Student: How can a small binder grip a surface that mixes charged side chains, polar amides and exposed aromatic rings? That is the problem posed by this FAD-binding FR-type domain-containing protein from Actinomycetota.

The target sequence is MGFEAQVKKNKNTIYVPDIARITRIEYLSPTEKVFKIVFDDEEKRNSFSFKPGQFVELTLFGLGEAPFSIVSNPTNKDFFKLCIRNAGNISNALHRMVEGTKIGIRGPFGNGYFPYQKMKNHNVLLIAGGLGIAPLMSLIRYILHYREDYKEIMVVYGAVDPGSILFKNEIQYWSNRGDISLCLSVDNPDNKWTGEIGVCTKLIPRVDFPPEDTYVVVCGPPVMYKYVIYELEKKKFKPENIYLSLERRMECGVGKCNHCHIGDKLVCVDGPVFNLWEIRNLKEAL

The starting 63-residue minibinder is MFDRFVEKMQLATNYFIGQLEDIEDRASLSKEEKVEKMEQSLENYKDYVEKIVLKYLEAIRAA

Predicted starting complex, target first:
Amino acid sequence: MGFEAQVKKNKNTIYVPDIARITRIEYLSPTEKVFKIVFDDEEKRNSFSFKPGQFVELTLFGLGEAPFSIVSNPTNKDFFKLCIRNAGNISNALHRMVEGTKIGIRGPFGNGYFPYQKMKNHNVLLIAGGLGIAPLMSLIRYILHYREDYKEIMVVYGAVDPGSILFKNEIQYWSNRGDISLCLSVDNPDNKWTGEIGVCTKLIPRVDFPPEDTYVVVCGPPVMYKYVIYELEKKKFKPENIYLSLERRMECGVGKCNHCHIGDKLVCVDGPVFNLWEIRNLKEAL
Amino acid sequence: MFDRFVEKMQLATNYFIGQLEDIEDRASLSKEEKVEKMEQSLENYKDYVEKIVLKYLEAIRAA
């Protein structure tokens, strides 16, 4: 009887969705929600593993599928979370779903992810613009779980206005820790805003981390990257230690459609996270 | 002013409840680990709610 050999046979799961359920929906803003996802199958729950910066393909049966970055702590095996902006057909339909809804999940995907192991025993600078904070939350939650493995941690986060700041409750909880720094800026303050005003890239010159001992991760709208890179290079941060999550419209998540390419690289396969040094000569990347 | 205060309180409470649910759902945590994490979440919630209320009271005094 070879029942243990039978348990390990399914090698083609990347094209067949696993059944999962939305077990909790958290409102973050008028346009963003967090979806807590649990696989129906206990074996899949126990074997599902991802790295910070990876994504899944979510199938709404009868409608289609779309890629979404995983935003939960990779150390949790019992569930994972997606932060979804209502910006397209699948995401709009998801925003109308209720707890208990069945969905399909393929993944995780993305061979390029945040370098969470290389960052150990170094300073970490995380730079987020807008929705770009969401994929960084997976890395931040991982780092805070293993906090003693990392030196100084700073998050530079820019939003359009105070109402568009995501993860407000968790960000407030960071202030109680004493071991993570946050610099928030908004483009358009309201009358109660007492923080920084303007684009978040203007905060980079004020970062006082030794460049040679600091890893930098960046995630945000495409227009942000050239300004962030300029400021980082002026501060002498090493391109070898700078990682970018490059947003491209992904359709298949496994490299079959080629709609997400940057030069000779595919964002959904080779990324979404790239090392700046490795992509420095790919002009269409930035 | 009061409607925005109520909204902030509701969001803070919903987040706290979600954290308790996440901790409860983690099968790898011992009973003692779950208690410790829930106690930490409670302390964070108390601090955040206090700040929300105090800011609202300051706004009332300034009006």

Tutor: It has to pair with the polar groups while covering the rings. All structures and outcomes here are computed, with each effect judged at the modelled interface rather than measured.

Student: What does mutating the binder's tyrosine 48 to glutamine do to target engagement?

Tutor: Probably little. On the second helix, Tyr48 rests against the target's Asn169 and Gln172. Glutamine hydrogen-bonds to Asn169 but leaves Gln172, apparently an even trade. The parent, our best design so far, stays.

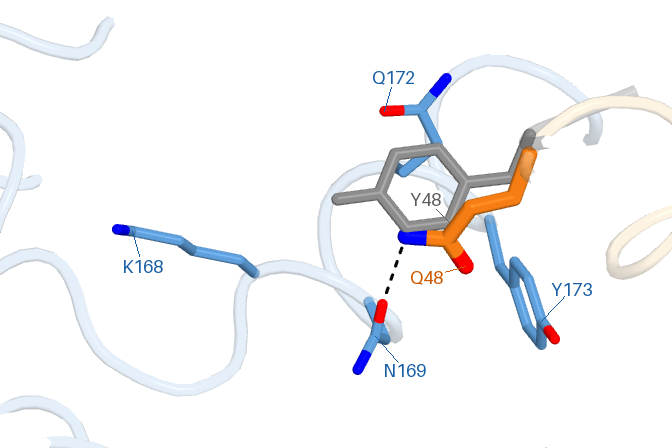
Tyrosine 48 to glutamine near target Asn169 and Gln172, with the old side chain gray, the new orange and target residues blue. Only one of the repeated predictions is pictured each time, with dashes for its possible hydrogen bonds; the description keeps to bonds found in a majority of the models.

Student: Would tyrosine 15 to phenylalanine, with glutamate 21 to arginine, help or hurt?

Tutor: It is predicted to help, and this becomes the parent. Both sit on the first helix. Phe15 keeps tyrosine's contacts with the target's Asn169, Glu170 and Tyr173. Arg21 gives up salt bridges to target Arg24 and Lys36 and lies against Arg24 despite their like charges. The pose shifts: binder Lys8 and Leu11 gain contacts with Gln172 and Lys168 respectively, while binder Asn14 and Asn44 lose theirs. Neither mutation can take the credit alone.

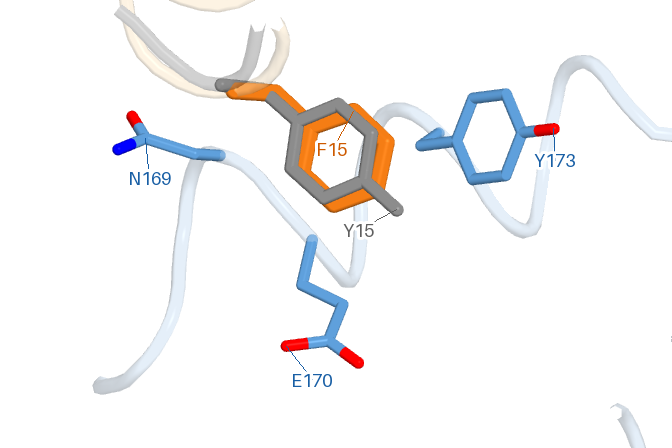
Tyrosine 15 to phenylalanine beside target Asn169, Glu170 and Tyr173, with the old binder laid onto the new pose.

Student: Does phenylalanine 15 to tyrosine, with arginine 21 to lysine, raise, lower or preserve binding?

Tutor: It lowers predicted binding sharply, leaving no reliable pose. The shifted arrangement may not accommodate the hydroxyl, or may need arginine's flat guanidinium against target Arg24. Tyr15 fits in the starting design, so it is not inherently unsuitable.

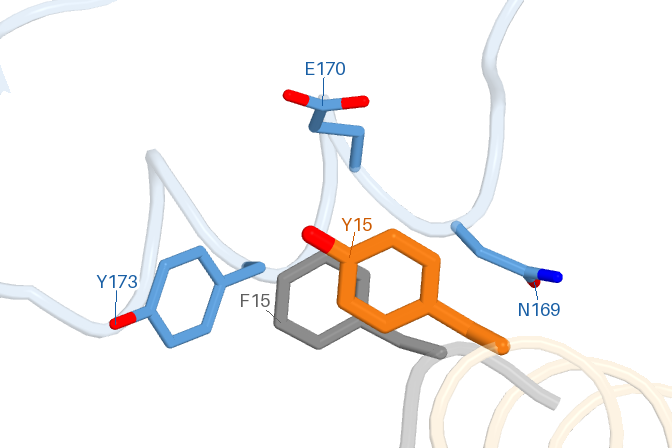
Phenylalanine 15 to tyrosine beside target Asn169, Glu170 and Tyr173.

Student: With aspartate 25 to serine and tyrosine 48 to phenylalanine, does the candidate bind more tightly than the parent?

Tutor: No, it is predicted to be far weaker, and its placement is uncertain. In the parent, Asp25 forms salt bridges with the target's Arg24 and Lys36, while Tyr48 now hydrogen-bonds to Gln172 and the Tyr173 backbone. Losing either the charge or the hydroxyl could be responsible.

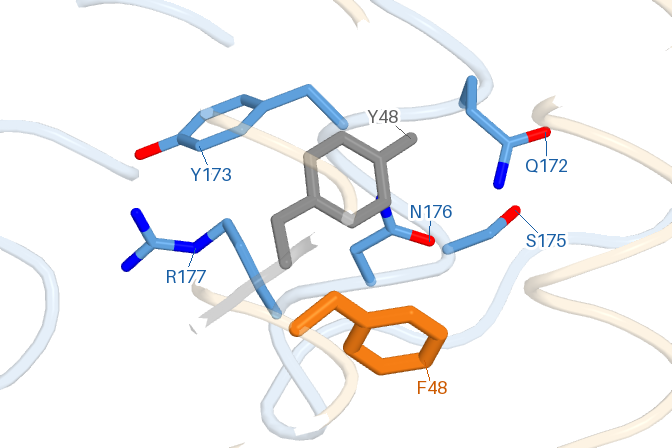
Tyrosine 48 to phenylalanine near target Gln172, Tyr173 and Asn176.

Student: What should we expect from tyrosine 48 to glutamine on the current parent?

Tutor: Probably stronger engagement, and it is carried forward. Gln48 hydrogen-bonds to the target's Gln172 and Asn176 and still lies against Tyr173, which binder Asn44 also regains. The same mutation makes little difference in the starting design, so its value seems to depend on which partners the pose puts within reach.

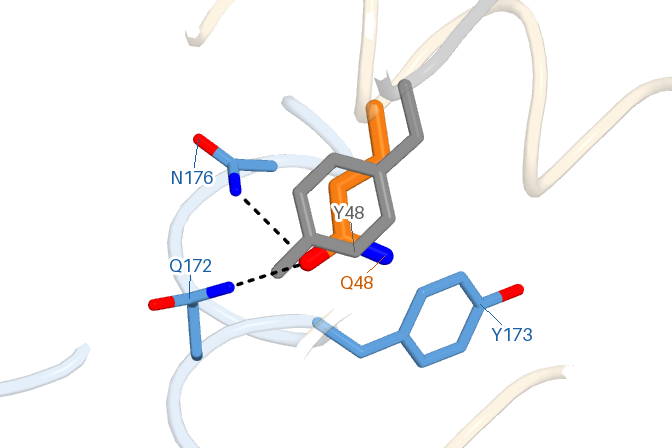
Tyrosine 48 to glutamine among target Gln172, Tyr173 and Asn176.

Student: Would phenylalanine 15 to serine, plus aspartate 22 to phenylalanine, help or hurt?

Tutor: It is expected to hurt badly, and no convincing complex emerges. Serine is too small to replace the ring against target Tyr173, and phenylalanine cannot reproduce Asp22's salt bridges with target Lys36 and Lys81. Either loss might suffice.

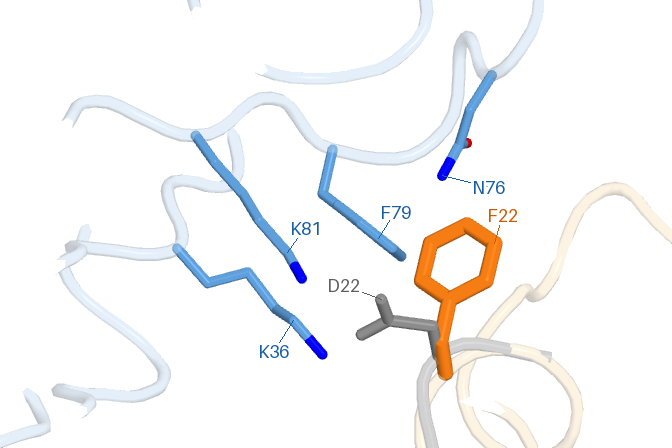
Aspartate 22 to phenylalanine near target Lys36, Phe79 and Lys81, with the variant laid onto the earlier design's pose.

Student: How does binding respond to arginine 26 to methionine with glutamine 40 to lysine?

Tutor: Predicted binding rises, giving a new parent. In the binder's loop, Met26 stays against target Asn76 but loses arginine's hydrogen bond there and its salt bridge to Asp78. Position 40 has no lasting target contact before or after. The contacts don't explain this gain.

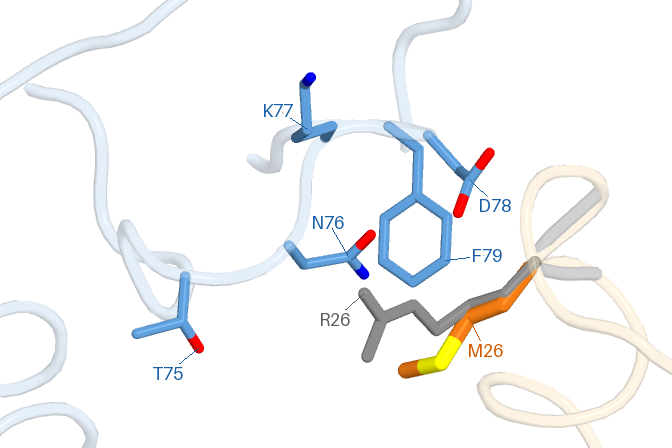
Arginine 26 to methionine near target Asn76 and Asp78.

Student: Is binding tighter with methionine 26 to isoleucine and lysine 51 to serine?

Tutor: No, the prediction is weaker. Ile26 still touches target Asn76. Ser51 hydrogen-bonds to target Asn176 but lacks lysine's packing there, and binder Gln48 loses its hydrogen bond to Asn176 and its contact with Tyr173. The cost may lie in that loosened patch, though isoleucine's branching could also matter.

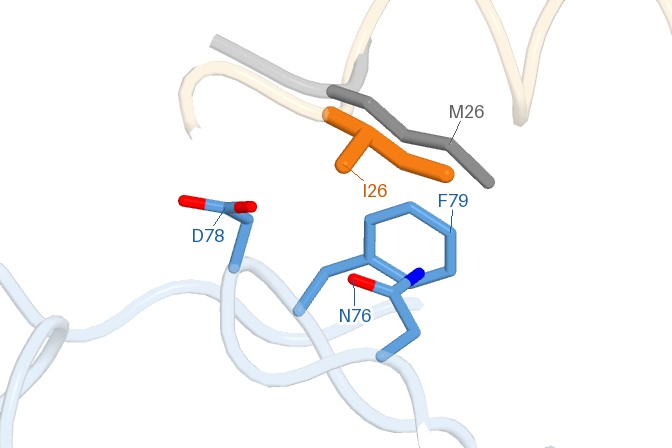
Methionine 26 to isoleucine near target Asn76, Asp78 and Phe79.

Student: What follows from phenylalanine 15 to glutamine with lysine 51 to leucine?

Tutor: Probably much weaker engagement, with no dependable pose. Glutamine removes the ring beside target Tyr173, and leucine's side chain cannot hydrogen-bond to the Asn176 backbone as lysine does. Every candidate replacing Phe15 so far fares poorly, but each carries a second mutation.

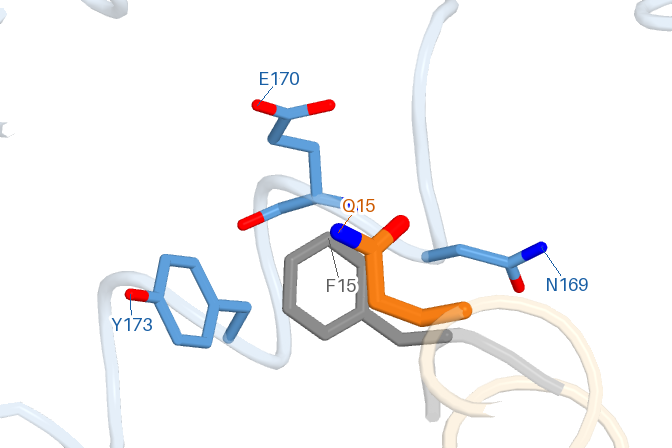
Phenylalanine 15 to glutamine beside target Asn169, Glu170 and Tyr173.

Student: Would alanine 12 to tyrosine, with methionine 26 to arginine, help or hurt?

Tutor: It hurts greatly in the prediction, and the binder finds no settled position. Ala12 only grazes target Gln172, so a bulky ring may not fit. Since earlier parents dock with Arg26, Tyr12 is the likelier cause.

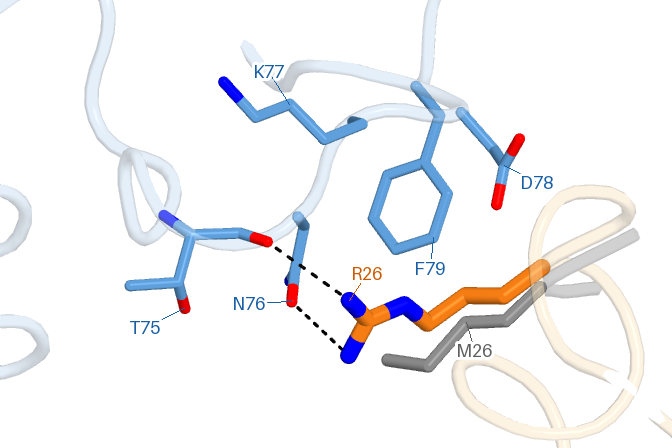
Methionine 26 to arginine near target Asn76 and Asp78.

Student: Does aspartate 22 to glutamate, with aspartate 47 to arginine, raise, lower or preserve binding?

Tutor: It lowers computed binding. Glu22 keeps the salt bridge to target Lys81 but loses Lys36, and binder Asp25 slips off Phe79. Arg47 loses a faint contact with target Asn176. This suggests that an acid's length matters as well as its charge, although the two mutations aren't separated.

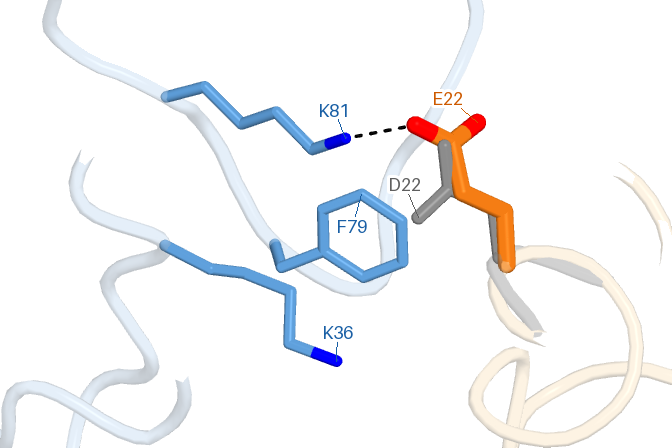
Aspartate 22 to glutamate near target Lys36, Phe79 and Lys81.

Student: Do lysine 8 to glutamine and alanine 27 to serine tighten binding?

Tutor: No, predicted binding is essentially unchanged, so the parent stays. Gln8 keeps the packing and backbone hydrogen bond to target Gln172, and Ser27, like alanine, hydrogen-bonds to Asp78. The original bonds use the binder's backbone, which may explain the tolerance.

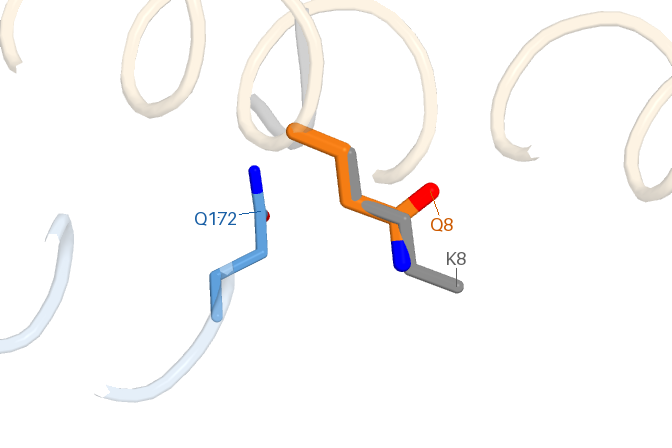
Lysine 8 to glutamine beside target Gln172.

Student: What is the likely effect of asparagine 44 to aspartate with lysine 55 to asparagine?

Tutor: Probably no real change, and neither is kept. Similar in shape to asparagine, Asp44 retains the hydrogen bond and packing with target Tyr173. Neither residue at 55 holds a steady target contact.

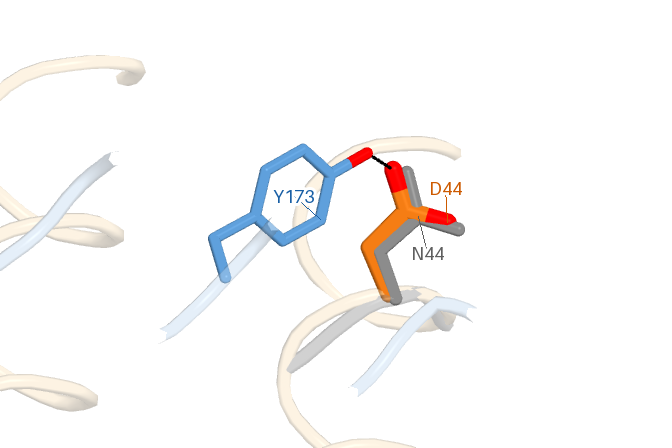
Asparagine 44 to aspartate beside target Tyr173.

Student: Would serine 28 to alanine, with glutamine 48 to glutamate, help or hurt?

Tutor: It is predicted to hurt severely. Ala28 loses serine's hydrogen bonds to target Asp78. Glu48 still touches Tyr173 but no longer hydrogen-bonds to Gln172 or Asn176. Both mutations remove a side-chain donor, plausibly loosening the loop and the second helix together.

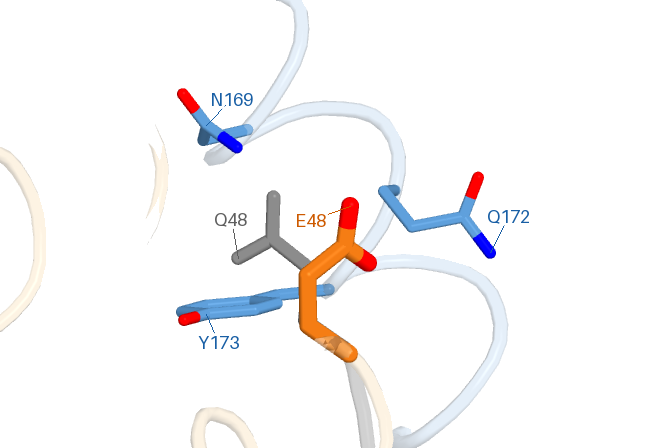
Glutamine 48 to glutamate near target Asn169, Gln172 and Tyr173, with the old binder laid onto the new pose.

Student: Which design is best overall?

Tutor: The parent carrying Phe15, Arg21, Met26, Lys40 and Gln48. It is predicted to bind far better than the start, with a confidently modelled interface.

Its sequence is MFDRFVEKMQLATNFFIGQLRDIEDMASLSKEEKVEKMEKSLENYKDQVEKIVLKYLEAIRAA

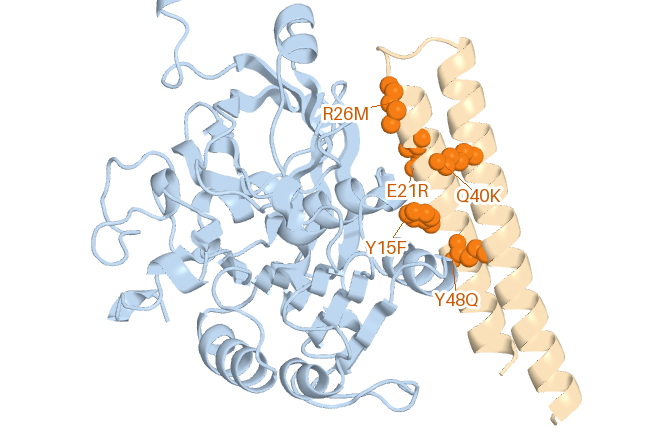
The final complex, with the target pale blue, the binder pale orange and side chains that differ from the start as orange spheres.

Student: So what does this target want from a binder?

Tutor: Along the target's helix, the predictions favor nonpolar Leu11 and Phe15 against the stretch from Lys168 to Tyr173, with hydrogen-bonding Asn44, Gln48 and Lys51 around Gln172, Tyr173 and Asn176. Short acids at binder positions 22 and 25 suit the target's Lys36 and Lys81 beside Phe79, and Ser28 supplies a hydroxyl for Asp78. Arg21 and Met26 belong to favored candidates, though their own contributions are unclear, while positions 8, 27, 44 and 55 tolerate the polar swaps tried.

The cautions come from paired mutations and are less certain: avoid bulk at 12, replacing Phe15, lengthening or removing the acids, shortening Lys51, and stripping hydrogen-bond donors from 28, 48 or 51.